Scientist: The target is the ribonuclease P protein component from Rhodobacterales: MTPPEAPVDGKNHPGDMPPAASVCAPEPLTVLRKRSDFLKAARACRQGTSSMMVQARKRAPDEANGIRVGFTCSKKVGNAVARNRAKRRLREAARAVLPVNGQDGWDYVLIGRAEVTAARPFDLLAADLRYALRKIHGAGT

The starting antibody Fv, numbered sequentially along each chain, is: VH: QVQLQESGPGLVKPSETLSLTCSISGVSIRSQDLSWIRQSPGKGLEWIGYIDVIMDTVYNPSLKSRLTISVDTSKNQFSLKITSVTAADTAVYYCASEEHYDFEEDEYWGQGTPVTVSS VL: EIVLTQSPATLSVSPGGRASLSCRASQSIYDGLSWYQQKPGQAPRLVIYGDSKRATDISPRFSGSRSGTDFNLTISRMQSGDFAVYFCQQSQSRHITFGQGTKLEIK

Folding the sequences together gives this model.
Amino acid sequence: MTPPEAPVDGKNHPGDMPPAASVCAPEPLTVLRKRSDFLKAARACRQGTSSMMVQARKRAPDEANGIRVGFTCSKKVGNAVARNRAKRRLREAARAVLPVNGQDGWDYVLIGRAEVTAARPFDLLAADLRYALRKIHGAGT
Amino acid sequence: QVQLQESGPGLVKPSETLSLTCSISGVSIRSQDLSWIRQSPGKGLEWIGYIDVIMDTVYNPSLKSRLTISVDTSKNQFSLKITSVTAADTAVYYCASEEHYDFEEDEYWGQGTPVTVSS
Amino acid sequence: EIVLTQSPATLSVSPGGRASLSCRASQSIYDGLSWYQQKPGQAPRLVIYGDSKRATDISPRFSGSRSGTDFNLTISRMQSGDFAVYFCQQSQSRHITFGQGTKLEIK
Repeated sequence: MTPPEAPVDGKNHPGDMPPAASVCAPEPLTVLRKRSDFLKAARACRQGTSSMMVQARKRAPDEANGIRVGFTCSKKVGNAVARNRAKRRLREAARAVLPVNGQDGWDYVLIGRAEVTAARPFDLLAADLRYALRKIHGAGT
Repeated sequence: QVQLQESGPGLVKPSETLSLTCSISGVSIRSQDLSWIRQSPGKGLEWIGYIDVIMDTVYNPSLKSRLTISVDTSKNQFSLKITSVTAADTAVYYCASEEHYDFEEDEYWGQGTPVTVSS
Repeated sequence: EIVLTQSPATLSVSPGGRASLSCRASQSIYDGLSWYQQKPGQAPRLVIYGDSKRATDISPRFSGSRSGTDFNLTISRMQSGDFAVYFCQQSQSRHITFGQGTKLEIK
């Protein structure tokens, strides 16, 4: 069963997320900057939440290593301050969540929703990202 | 070269549904935030609504109960429906798109299509 | 809803002159005010966005400014192609609104 929206389920909101318990440290996050990489992710897996959309693409074996992440927010939906704040908050959530719950060799694009992304308590924002990753990775890889 | 073109009936009877389609060429609709705008005779511009790359919609509150904006990615088209039209819905209708994933401001407009609501 | 009130309704300017068009917002706007140019029989064209940033291929003769809730579009050294109707538009709110327009015509 898909878990409920994170705000009503505190089980997925640890205040301090420990590093992944593995023999190897995860690769550092790289920020996507090329339009073509965003478009490739847009054609791949996606999972919506109340505070963000997550797009995810598994790279070919001969592409760069590590986890890569991009951030967008519609220019038409809010003001520039709200869009910039939303992107900043998504970046913080990605730094907290993707090293543990992301997969090496994948691109992720986090798409902000005006007002909601900026206003949501951080624990719940991070829980939304964890939920999206569980749905993307737990269902088929 | 990105181009947008509106199409649909130019005449609609009162109480019926206005239905318009916007065809996009030169870019994938999947990368675009999409809008409908109208301009009444002798009046300024009125934003009808938009639908973004994640299919979130925002509608003009004065029209919201009568509006549907939808996207057909396989045809690279998006559409507008306004139900229960009246003479107040007579206008030139424009579709527009904005590149979502571009770090530059790229905005494209159709040429506009006149729609008259008349008995 | 954010109401945008433009003035004057019509502004007459000689070729080579300078025009200043006003847009007043009913609420504060930050980086969300745009200006559009519309010539007869054409769709609107974005001129200024983010209060003061010029759109692609727009001459530096166009400049936008903000003072509180008052916004201005200034066009220097008016050329024949600058005579049109100009609209301000706000995207501060997700419910986008336009001003009613200012017609800029040859004096």

Colleague: All structures and binding outcomes here are computational estimates, and none has been measured.

Scientist: What does heavy Glu98Asp do in CDR-H3?

Colleague: It outperforms the starting design in silico and becomes the baseline. Glu98 rests against target Lys75, whereas the shorter Asp forms a salt bridge with target Lys76. That charge pairing may outweigh the loss of a hydrogen bond between heavy Tyr101 and target Gln55.

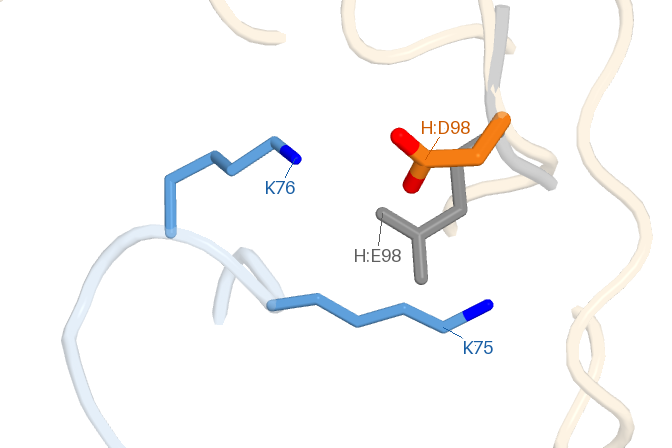
Heavy Glu98Asp near target Lys75 and Lys76, with the old side chain gray, the new one orange and target residues blue. These views use one predicted model apiece and draw its polar contacts as dashes; the text counts only contacts that most of the models share.

Scientist: How about heavy His100Leu + light Arg94Lys, in the two CDR3 loops?

Colleague: This is a poorer predicted binder, with no reliable placement on the target. In the baseline, His100 hydrogen-bonds to target Thr72 and lies along Thr72, Cys73 and Ser74, while light Arg94 pairs with target Glu115. Leucine cannot make that hydrogen bond, and lysine keeps the charge but changes its geometry. Either could be responsible.

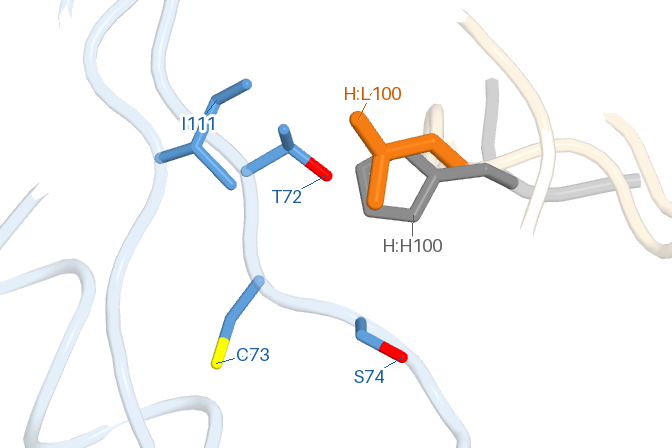
Heavy His100Leu beside target Thr72, Cys73 and Ser74.

Scientist: And heavy Tyr101Trp + light Ser91Gly, also in those loops?

Colleague: It underperforms badly in silico, and its binding mode is uncertain. Tyr101 nestles against target Phe38, Leu39 and Thr72, where tryptophan may be too bulky. Light Ser91 only grazes target Gly78 and Asn79, though glycine could loosen its loop.

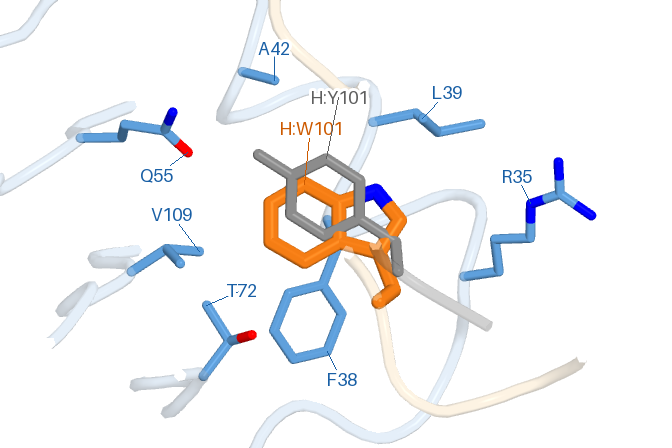
Heavy Tyr101Trp with target Phe38, Leu39, Gln55 and Thr72.

Scientist: What happens with heavy Tyr101Lys + Glu104Gln, both in CDR-H3?

Colleague: The predicted effect is strongly negative, again without a trustworthy pose. Lysine replaces an aromatic ring on a largely hydrophobic patch, and glutamine removes an acid at the edge of target Lys75. Both make the loop more positive, which probably suits this basic surface poorly.

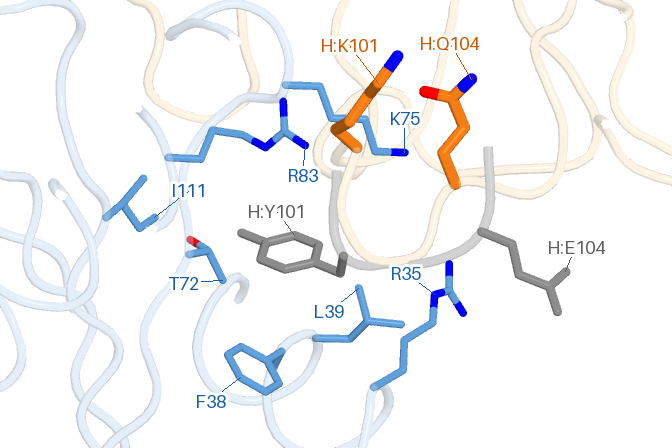
Heavy Tyr101Lys + Glu104Gln, laid onto the baseline pose, near target Phe38, Leu39, Thr72 and Lys75.

Scientist: How does heavy Asp52Leu + Ile54Ser fare in CDR-H2?

Colleague: The pair is predicted to stabilize the complex, so it joins the baseline. Asp52 touches target Ser74, and leucine extends that contact to Lys76, perhaps along its hydrocarbon stem. Serine gives up most of Ile54's packing against target Met53, Ile111 and Arg113.

Elsewhere, heavy Asp56 gains a hydrogen bond to the target Ala114 backbone, and heavy Tyr101 regains its bond to Gln55. Hydrogen bonds from heavy Glu99 to target Lys75, and from light Tyr30 and Gln92 to target Asn79, disappear. The benefit may come from this wider rearrangement.

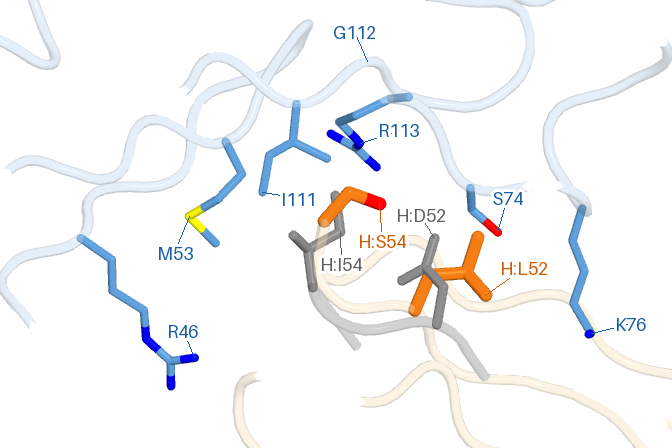
Heavy Asp52Leu + Ile54Ser among target Met53, Ser74, Lys76, Ile111 and Arg113.

Scientist: What about heavy Val58Ser + light Tyr30Leu + light Gln92Glu?

Colleague: That makes a better predicted binder, and all three carry forward. Light Tyr30 in CDR-L1 and Gln92 in CDR-L3 only brush target Asn79, but leucine now sits against it and glutamate hydrogen-bonds to it. Light Asp31 also gains contact with Asn79 and a salt bridge to target Arg83, while heavy Asp56 settles against target Ala114. Heavy position 58, in CDR-H2, makes no lasting contact either way, so a closer light-chain fit is the likelier explanation.

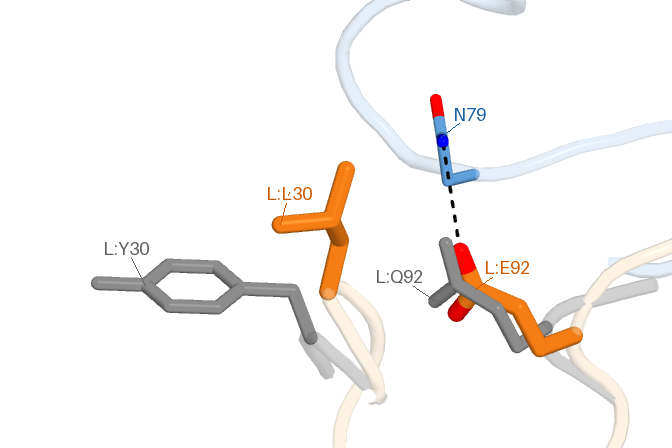
Light Tyr30Leu + Gln92Glu around target Asn79.

Scientist: And heavy Met55Glu + Asp98Glu + Phe103Glu, across CDR-H2 and CDR-H3?

Colleague: Predicted binding is about the same, so the baseline stays. Met55 skims target Met53 and Arg113, while Glu55 leans on Met53 and forms a salt bridge with Arg46. Glu98 keeps the Lys76 bridge here, so either acid can reach it. Position 103 trades aromatic packing on target Arg33, Lys34, Arg35 and Phe38 for a faint touch on Lys75. Gains and losses may cancel.

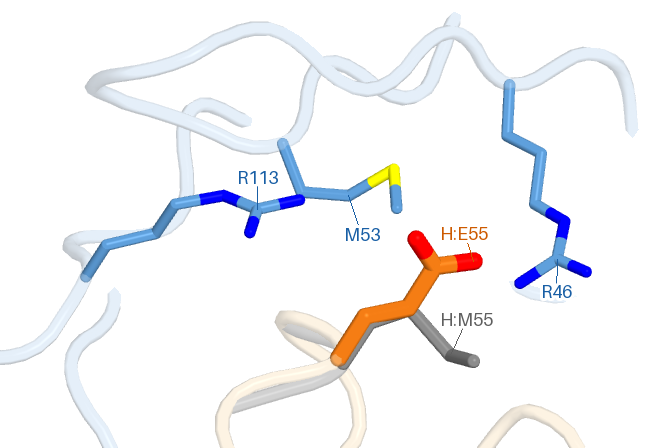
Heavy Met55Glu near target Arg46, Met53 and Arg113.

Scientist: What does heavy Glu99Asp do on its own?

Colleague: It is essentially neutral in silico and is not kept. Both acids pair with target Arg35 from CDR-H3. Heavy Arg30 gains a hydrogen bond to the target Arg43 backbone, while heavy Phe103 loses contact with Arg35 and light Leu30 with Asn79.

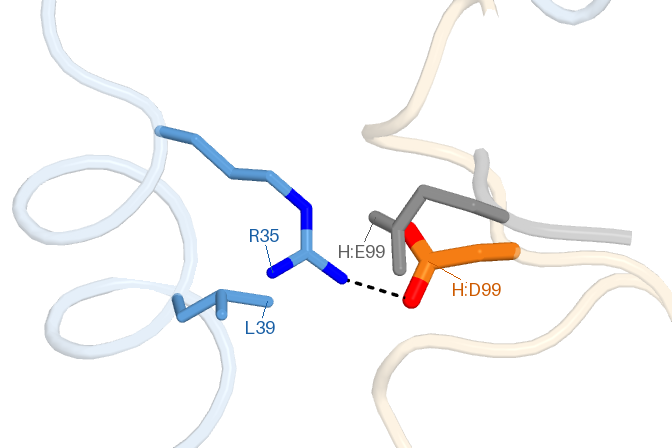
Heavy Glu99Asp beside target Arg35 and Leu39.

Scientist: How about heavy Tyr50Glu + Asp102Arg, in CDR-H2 and CDR-H3?

Colleague: They are expected to hurt considerably. Tyr50 lies against target Lys76 and hydrogen-bonds to its backbone, and glutamate keeps the contact but not the bond. Asp102's salt bridge to target Lys75 gives way to an arginine just reaching target Arg35, where like charges may repel. Heavy Arg30 and Asp56 also lose packing on target Arg43 and Ala114, respectively.

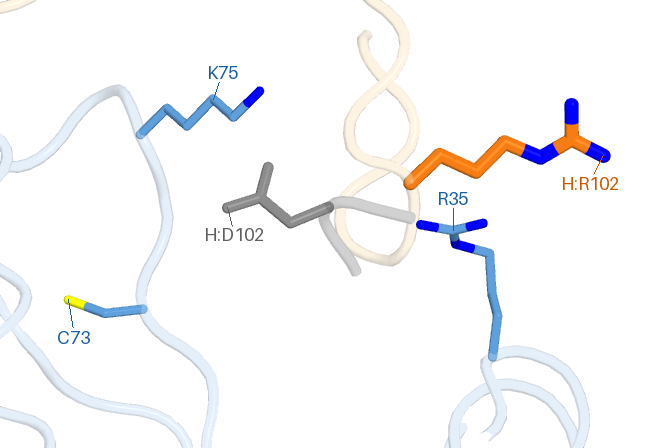
Heavy Asp102Arg near target Arg35 and Lys75.

Scientist: And heavy Asp102Gly + light Ser91Thr?

Colleague: The predicted effect is positive, and this becomes the baseline. Glycine gives up the Lys75 salt bridge and scarcely meets target Arg35. Threonine lightly touches Lys75, where serine has no steady contact. These contacts don't explain the gain, though glycine might let CDR-H3 bend more comfortably.

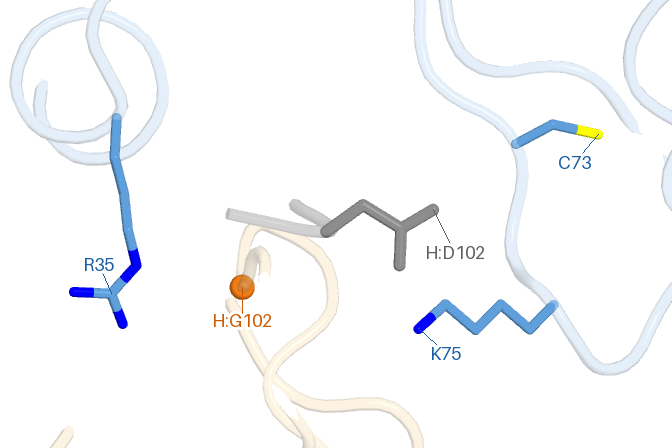
Heavy Asp102Gly with target Arg35, Cys73 and Lys75.

Scientist: What comes of heavy Asp98Gly + Tyr101Leu?

Colleague: A much poorer predicted binder, with no dependable pose. Glycine removes the acid paired with target Lys76. Leucine is hydrophobic, but lacks the ring that Tyr101 spreads over target Phe38, Leu39, Ala42 and Thr72, and the hydroxyl to bond with Gln55. Either loss could matter.

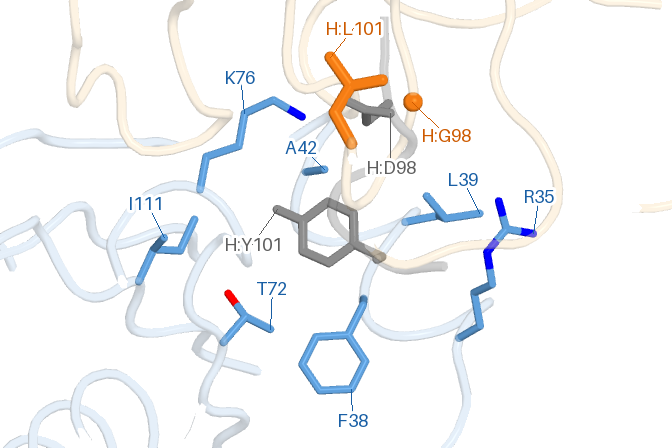
Heavy Asp98Gly + Tyr101Leu, laid onto the baseline pose, near target Phe38, Leu39, Thr72 and Lys76.

Scientist: What about heavy Arg30Glu + Ser54Tyr, in CDR-H1 and CDR-H2?

Colleague: The pair is predicted to destabilize the complex markedly. Arg30 sits near the like-charged target Arg46, but it also hydrogen-bonds to the Ala44 backbone, and glutamate makes only glancing contacts. Tyr54, unlike serine, presses on Arg46 and hydrogen-bonds to it. Heavy Met55 and His100 gain packing on target Ile111, yet His100 loses its Thr72 bond and heavy Asp56 its packing on target Arg113 and Ala114. The loops may be shifting away from better contacts.

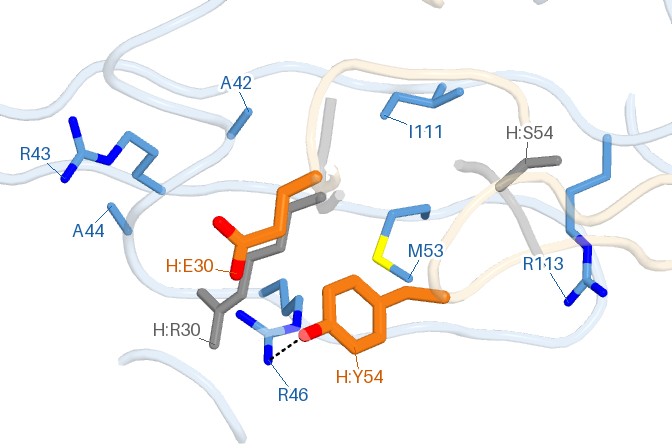
Heavy Arg30Glu + Ser54Tyr around target Ala44, Arg46 and Arg113.

Scientist: And heavy Glu99Gly alone?

Colleague: Predicted binding hardly moves, and the baseline stands. The packing and salt bridge with target Arg35 vanish, while heavy His100 gains contact with target Cys73 and Ile111, and heavy Ser28 with target Arg43. With aspartate also neutral, that bridge seems dispensable.

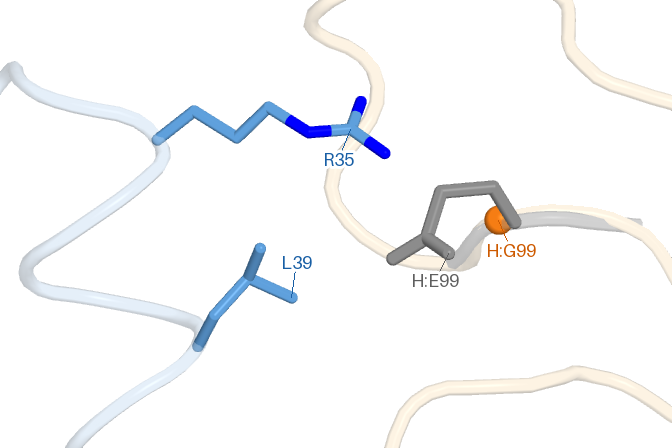
Heavy Glu99Gly near target Arg35 and Leu39.

Scientist: How does heavy Asp33Glu fare in CDR-H1?

Colleague: It falls far below the baseline in silico, and no convincing pose emerges. Asp33 hydrogen-bonds to target Ser74. Glutamate has the same charge and just one more methylene, which suggests that this site demands a precise length.

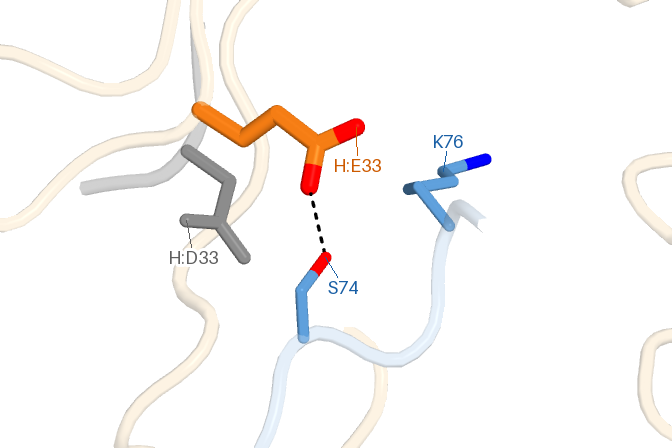
Heavy Asp33Glu beside target Ser74 and Lys76.

Scientist: What about heavy Ser35Ile + Leu52Tyr + Gly102Asp, one in each heavy CDR?

Colleague: Together they are expected to hurt a great deal, so none is kept. Ile35 presses against target Lys76, which serine only grazes, while Tyr52 loses leucine's contact there and finds no steady replacement. Asp102 pairs with target Lys87, where glycine just skims Arg35. Heavy Asp56 and light Glu92 lose packing on target Ala114 and Asn79, respectively. Crowding around Lys76 is plausible, but no substitution is isolated.

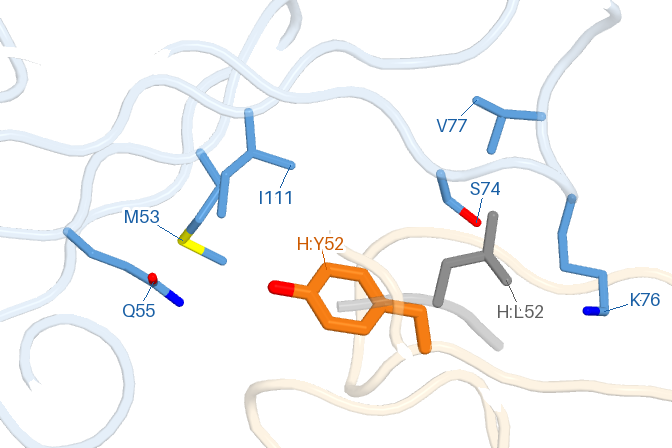
Heavy Leu52Tyr near target Ser74, Lys76 and Val77.

Scientist: Which design is best overall?

Colleague: The one with heavy Asp52Leu + Ile54Ser + Val58Ser + Glu98Asp + Asp102Gly and light Tyr30Leu + Ser91Thr + Gln92Glu. It is a far better predicted binder than the start, with a confidently modelled interface: VH: QVQLQESGPGLVKPSETLSLTCSISGVSIRSQDLSWIRQSPGKGLEWIGYILVSMDTSYNPSLKSRLTISVDTSKNQFSLKITSVTAADTAVYYCASDEHYGFEEDEYWGQGTPVTVSS VL: EIVLTQSPATLSVSPGGRASLSCRASQSILDGLSWYQQKPGQAPRLVIYGDSKRATDISPRFSGSRSGTDFNLTISRMQSGDFAVYFCQQTESRHITFGQGTKLEIK

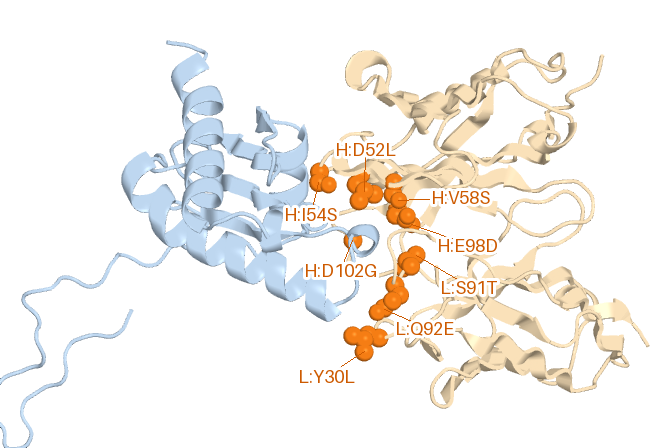
The final complex, with the target pale blue, the binder pale orange and side chains that differ from the start as orange spheres.

Scientist: So what does this target want from a binder?

Colleague: The predictions favor well-placed acids against its basic surface: heavy Asp98 at target Lys76, heavy Glu105 at Lys75, heavy Asp56 at Arg113 and light Asp31 at Arg83. Heavy Tyr50, heavy Leu52 and light Ile96 supply aromatic and aliphatic packing around Lys76, while light Leu30 and Glu92 offer packing and a hydrogen bond to target Asn79.

They also favor a short acid at heavy 33 for target Ser74, histidine at heavy 100 for Thr72, and tyrosine at heavy 101 for the Phe38 and Leu39 patch. Every design replacing Tyr101 fares far worse in silico, though each carries another substitution.

Heavy 99 is tolerant, and small residues at heavy 54 and 102 belong to favored combinations. The predictions argue against lengthening heavy Asp33 and, less certainly, against added bulk at heavy 35, 52 and 54 or more positive charge in CDR-H3. An extra salt bridge is no guarantee of better predicted binding.